The target was a DUF3846 domain-containing protein from Eubacteriales.

Target sequence: MNNNMMTVLLVQPGKYPVEITMEDTLQELQKQVGGTIEIVYPWPDRSVGLVCHDEGKLLGLPLNRALPEIGDAIAGNFLLCGLCDTEDGGSLCSLPPDQMAYMKQHFREPHFFIESAEGVGYFRVTPKVYDNLMGKPKKKPSREQGER

Starting nanobody, numbered sequentially along the chain: QVQLQESGGGLVQAGGSLRLSCAASGGIDPSWVLGWFRQAPGKEREFVAASFWLIDATYYADSVRGRFTISRDNAKNTVYLEMNSLKPEDTAVYYCAAMRLARRGPTDFLKVDFWGQGTQVTVSS

In silico complex, binder last:
Amino acid sequence: MNNNMMTVLLVQPGKYPVEITMEDTLQELQKQVGGTIEIVYPWPDRSVGLVCHDEGKLLGLPLNRALPEIGDAIAGNFLLCGLCDTEDGGSLCSLPPDQMAYMKQHFREPHFFIESAEGVGYFRVTPKVYDNLMGKPKKKPSREQGER
Amino acid sequence: QVQLQESGGGLVQAGGSLRLSCAASGGIDPSWVLGWFRQAPGKEREFVAASFWLIDATYYADSVRGRFTISRDNAKNTVYLEMNSLKPEDTAVYYCAAMRLARRGPTDFLKVDFWGQGTQVTVSS
């Protein structure tokens, strides 16, 4: 018995989005997101569902991308899927090619977040700069070589 | 202790320019990230620009990129915001901010530790 496959966009903190192919099952959605999921619909005119962790901020997952469209930000991995009508009602499906292209550009650059009591800000960075600002270990430059 | 004093706000016509200054004192050194936020009436305070002195890097909110320039003079412990091509939507109180990297679990982020008192910028149509 074959499960239906769908092609969707995976967006991860600090990374460029990647197109992936996966089974359209709850188990595979939960695997990509890292736990229990919720689906939000930030763009009412696009037939696109955003699948994310339903408690990502409470669990302390890193903030991924700001969504000014709904005044919020998503924590942890998320997927962008198509929304399709089926004989049994609506379901998640492949992201149509035009939406795939749009969303790859829209979410291309990682966001680095600024937190305060007055609100949350962000700015766009490359994955390399993101990793550097996130304090990941870097190889120490050699003083004999005069690097950096 | 830490004080951030903004100046340079005022009234300007759309399309005009303005330069804001923020003098920092009370223990702010080059490792601090200095920047600007703004708050329009009835809205949340939003990020505008940040200057990372130690890595010689500047970053901007999407709404101001290409129009605003942040710069920093560490000898004077002062950060500047040059605002060009101003629009009525830029009308807000502009706040200087002092920020440091903070960690929550495996994740670093910038945290605003200190604010200035703000300076009003009004852009007329």

Every structure and binding outcome described here came from computation rather than measurement.

Introducing Tyr59Leu+Arg104Gln into the binder gave a large decline in predicted binding. In the starting design, Tyr59 of CDR2 lay against target Phe123 and Val125, while Arg104 of CDR3 formed a salt bridge with target Glu115. The mutant gave up an aromatic ring and a positive charge together, and could not be placed reliably on the target.

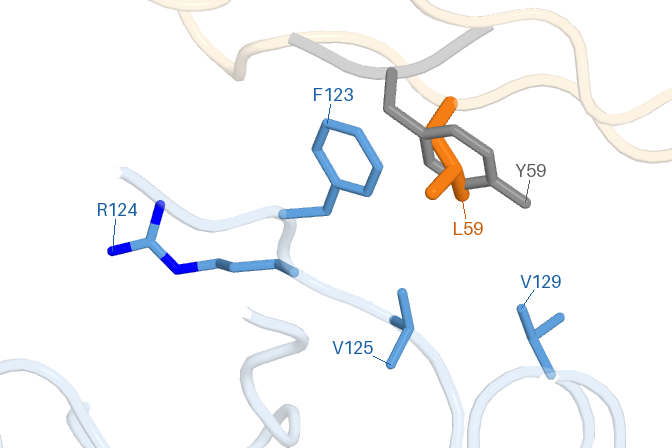
Binder swap Tyr59Leu, with the old side chain in gray, the new one in orange, and target Phe123, Arg124, Val125 and Val129 in blue. In every panel, a dashed line is a polar contact in that particular model; a bond that most other predictions lack is treated as absent in the text.

In modelled binding, Tyr59Leu+Phe109Arg made the binder far inferior to the parent sequence, meaning the best design so far. Binder Phe109 had rested against target Glu115. Although arginine could in principle pair with that acid, no dependable pose emerged. The recurrence of Tyr59Leu cast suspicion on it without isolating it.

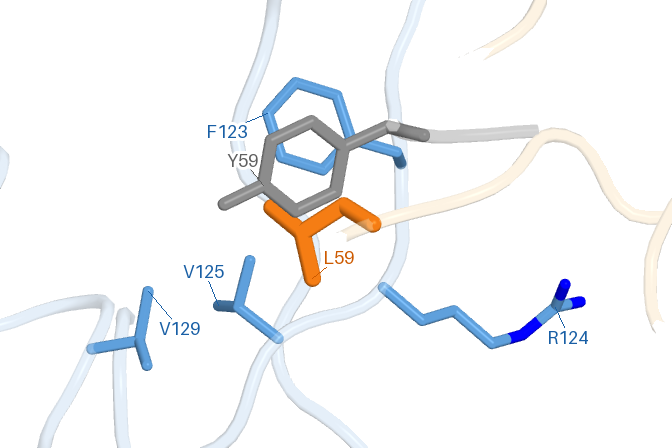
Binder swap Tyr59Leu beside target Phe123 and Val125.

Tyr59Ser+Leu101Tyr was predicted to bind much more loosely than the parent sequence. Serine removed the ring that had met target Phe123 and Val125, while tyrosine enlarged a side chain that had lain against target Phe112. The binding mode became uncertain, and either swap could have been responsible.

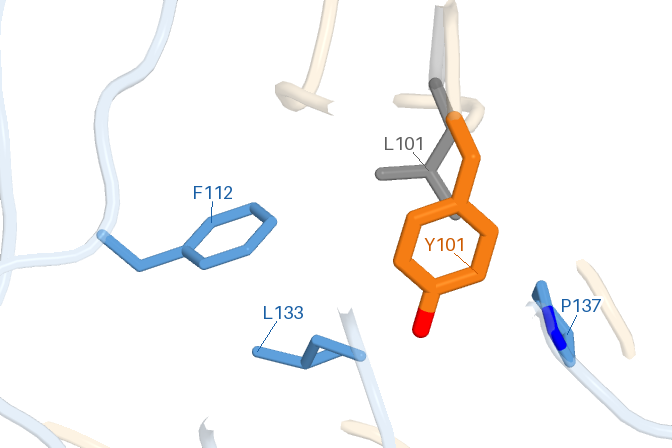
Binder swap Leu101Tyr with target Phe112, Leu133 and Pro137.

The computed consequence of Ile55Leu was preserved binding. Both isomers only grazed target Leu133, consistent with a tolerant position at the edge of the interface. A hydrogen bond from binder Asp108 to the backbone of target Gly135 disappeared at no evident cost. The parent sequence was retained.

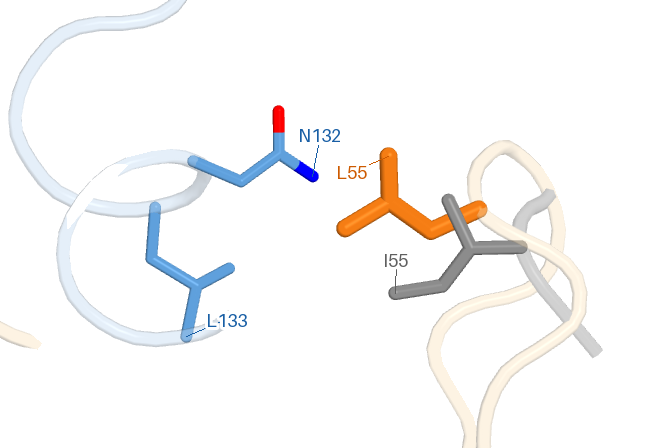
Binder swap Ile55Leu near target Asn132 and Leu133.

For the Ile55Leu+Thr107Asn mutant, predicted binding improved. Binder Asn107 kept threonine's contact with target Pro62, reached Leu63 and hydrogen-bonded to its backbone, whereas binder Leu55 remained peripheral. Since Ile55Leu alone had been neutral, the gain probably came from the longer amide side chain engaging this target loop. This mutant became the parent sequence.

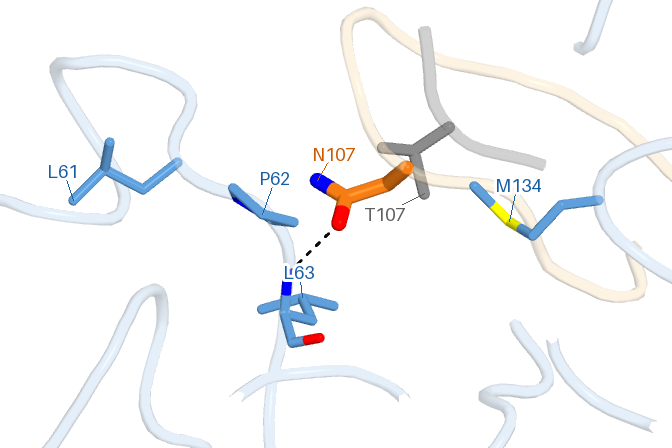
Binder swap Thr107Asn with target Leu61, Pro62, Leu63 and Met134.

The Phe109His+Leu110Asp mutant was computed to bind far less strongly than the new parent sequence. Binder Phe109 had contacted target Phe113 and Glu115. Binder Leu110 had paired its backbone with those same strand residues and set its side chain against target Ile114 and Phe123. Burying a carboxylate there would plausibly be costly, but the mutant had no reliable pose to support that explanation.

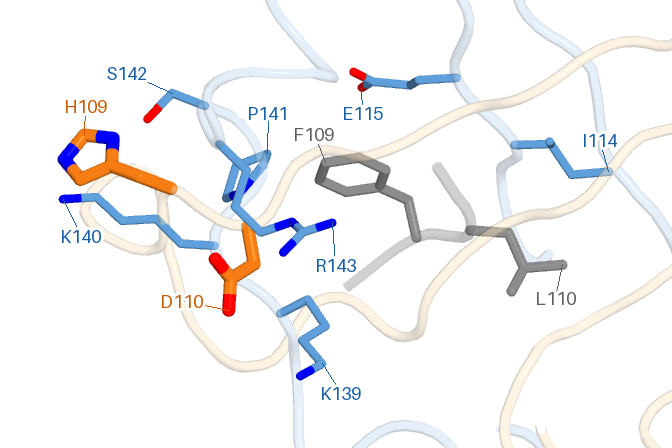
Binder swaps Phe109His+Leu110Asp laid onto the parent pose, near target Ile114 and Glu115.

Introducing Met99Leu brought a decline in predicted binding. Either side chain made only glancing contact with target Ile114. Elsewhere, binder Asn107 gained a hydrogen bond to the backbone of target Leu61, and binder Leu110 reached target Phe112, so the contacts did not explain the decline.

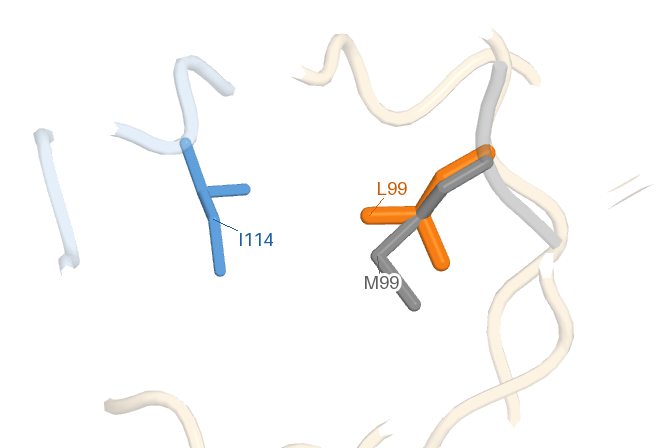
Binder swap Met99Leu beside target Ile114.

In terms of expected binding, Tyr59Arg+Arg104Leu left the binder far inferior to the parent sequence. It put a charge where tyrosine had met the nonpolar target residues Phe123 and Val125, and removed the charge that had paired with target Glu115. Both were plausible liabilities, and no trustworthy pose was obtained.

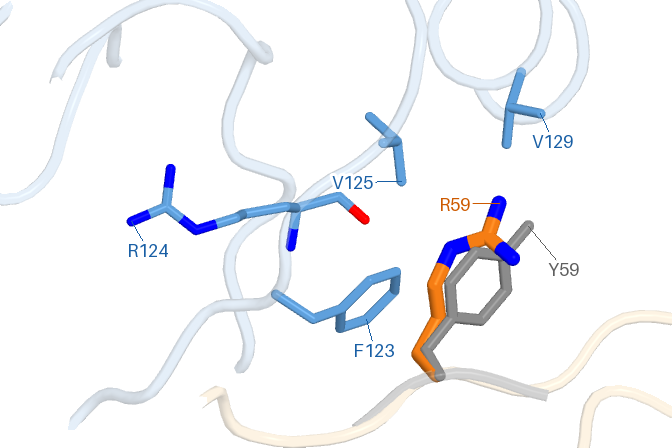
Binder swap Tyr59Arg laid onto the parent pose, with target Phe123, Arg124 and Val125.

Asp108Ile was predicted to bind more tightly than the parent sequence. The aspartate had contacted target Phe112, Met134 and Lys138, forming a salt bridge with the lysine, while isoleucine kept only Met134. Binder Asn107 gained a hydrogen bond to the backbone of target Gly60, and binder Asp62 lost its packing against target Arg124. A nonpolar neighbour may have suited the methionine better, and the salt bridge was evidently dispensable. The swap was carried forward.

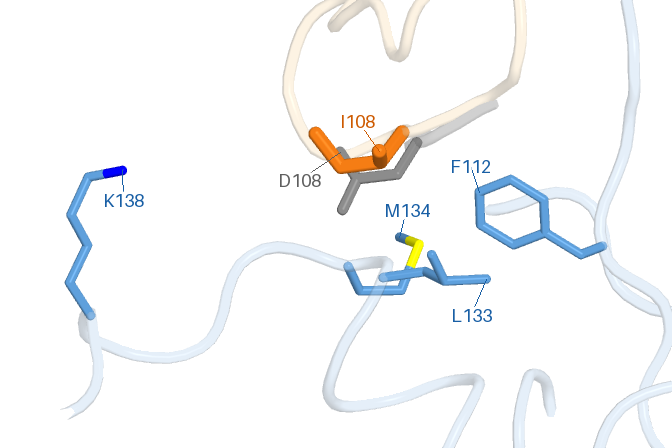
Binder swap Asp108Ile with target Phe112, Leu133, Met134 and Lys138.

The modelled consequence of Pro106Gly was essentially unchanged binding. Proline had only brushed target Gly60 and Met134, and glycine made no persistent contact. The rigid ring therefore seemed unnecessary at this point in CDR3, but the swap was not adopted.

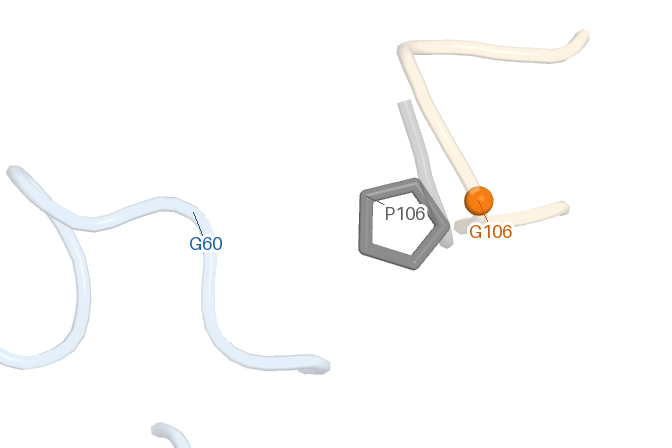
Binder swap Pro106Gly near target Gly60.

For Tyr59Ser+Leu110Ile, predicted binding deteriorated. Binder Ser59 still touched target Phe123 and hydrogen-bonded to the backbone of Arg124, but lost Val125. Binder Ile110 preserved leucine's backbone pairing and nonpolar contacts, adding target Phe112. Binder Ala50 and Leu55 also gained packing, while Asn107 lost its bond to target Gly60. The smaller side chain at position 59 was a plausible cause, although a cost from the β-branched isoleucine could not be excluded.

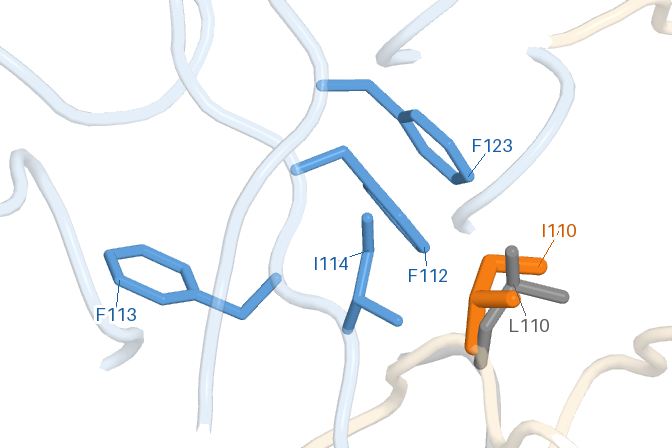
Binder swap Leu110Ile with target Phe112, Phe113, Ile114 and Phe123.

The Phe52Tyr+Ala57Pro mutant was computed to bind less strongly than the parent sequence. Binder Tyr52 kept phenylalanine's contact with target Leu133 but not with Phe123, and binder Pro57 lost alanine's faint contact with target Arg148. Binder Tyr59 reached target Val129, and the bond to target Gly60 again disappeared. Proline may have strained CDR2, but its effect could not be separated from that of the added hydroxyl.

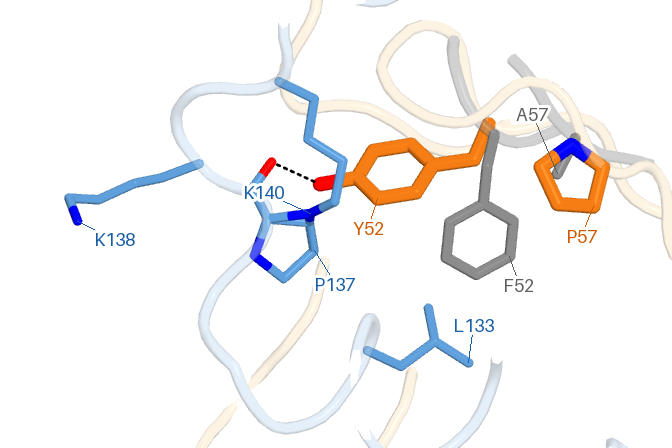
Binder swaps Phe52Tyr+Ala57Pro, with the old binder laid onto the new pose, near target Leu133, Pro137, Lys138 and Lys140.

Introducing Phe109Trp+Val112Ile produced a steep decline in predicted binding. Binder Trp109 stayed against target Glu115, hydrogen-bonded to it and added Phe113. Binder Ile112 kept target Ser116 and added Ile114, but lost valine's backbone bond with Glu115. The salt bridge from binder Arg104 also vanished, as did the contact between binder Trp115 and target Glu118. The extra bulk probably disturbed the fit along the target strand more than the new packing could repay.

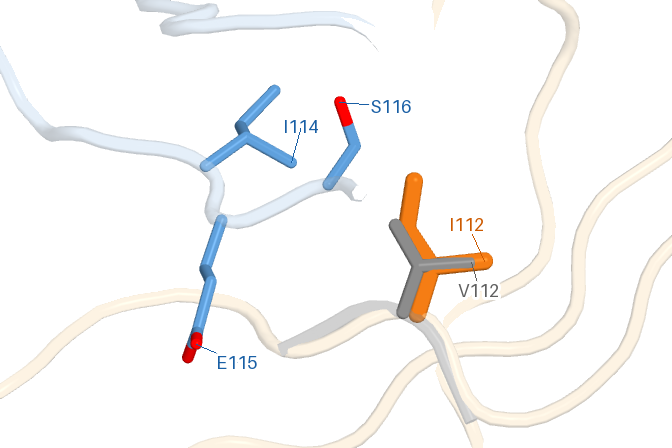
Binder swap Val112Ile with target Ile114, Glu115 and Ser116.

In modelled binding, Asp29Asn left the binder on par with the parent sequence, which was retained. Neither residue at this CDR1 position made lasting contact with the target. The bond from binder Asn107 to target Gly60 was lost here too, suggesting that it mattered little.

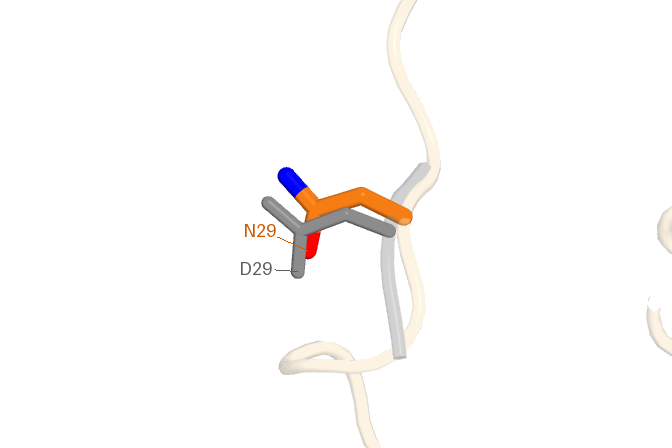
Binder swap Asp29Asn, with no target residue close enough to be drawn.

Arg104Asn+Leu110Asn was predicted to bind far more loosely than the parent sequence. It removed the charge facing target Glu115 and put a polar amide where leucine had met target Ile114 and Phe123. No credible pose remained, as with the earlier mutant carrying aspartate at binder position 110, though both involved a second swap.

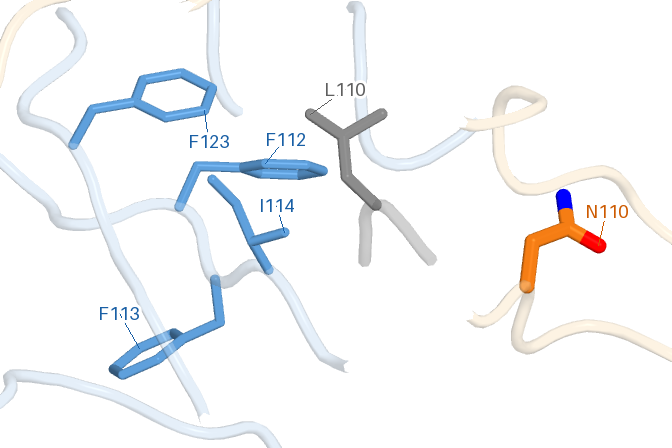
Binder swap Leu110Asn laid onto the parent pose, with target Phe112, Phe113, Ile114 and Phe123.

The computed consequence of Phe52Asp+Asn107Tyr was strengthened binding. Binder Tyr107 gave up asparagine's bonds to the backbone of target Gly60 and Leu63, but lay against Pro62, Leu63 and Glu115 and hydrogen-bonded to the glutamate. Binder Asp52 lost target Phe123 and only skimmed Leu133. The pose shifted, bringing binder Leu55 against target Asn132 and Leu133, and binder Tyr59 against that same leucine. The gain may have reflected Tyr107 bridging the target loop and strand, the resettling of CDR2, or both. The pair was kept.

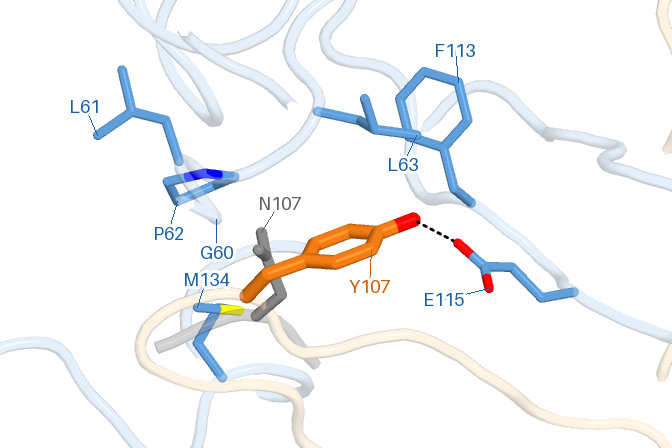
Binder swap Asn107Tyr with target Gly60, Pro62, Leu63 and Glu115.

This mutant was the best design overall. It carried Phe52Asp+Ile55Leu+Thr107Tyr+Asp108Ile relative to the start, and was predicted to bind far better, through a confidently modelled interface.

Final sequence: QVQLQESGGGLVQAGGSLRLSCAASGGIDPSWVLGWFRQAPGKEREFVAASDWLLDATYYADSVRGRFTISRDNAKNTVYLEMNSLKPEDTAVYYCAAMRLARRGPYIFLKVDFWGQGTQVTVSS

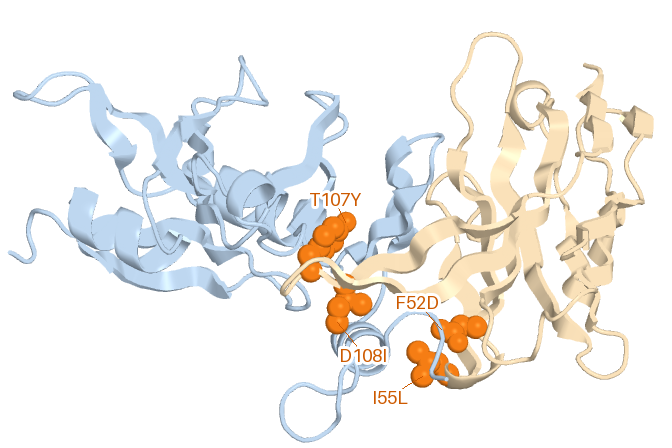
The final complex, with the target in pale blue, the binder in pale orange and side chains that differ from the start as orange spheres.

The predictions favored a binder whose CDR3 paired its backbone, at positions 110 and 112, with the target strand at Phe113 and Glu115. Around that pairing, they favored nonpolar cover for target Ile114 and Phe123, supplied by binder Leu110, framework Phe37 and Phe47, and the aromatic Tyr59, along with a positive Arg104 facing target Glu115. The gains came with a side chain at binder position 107 that could both pack and hydrogen-bond, and a hydrophobic one at 108 beside target Met134. The binder changes to avoid were leucine at 99 and, on the evidence of paired swaps only, polar residues at 110, loss of Tyr59 or Arg104, tyrosine at 52 with proline at 57, and added bulk at 109 and 112 together.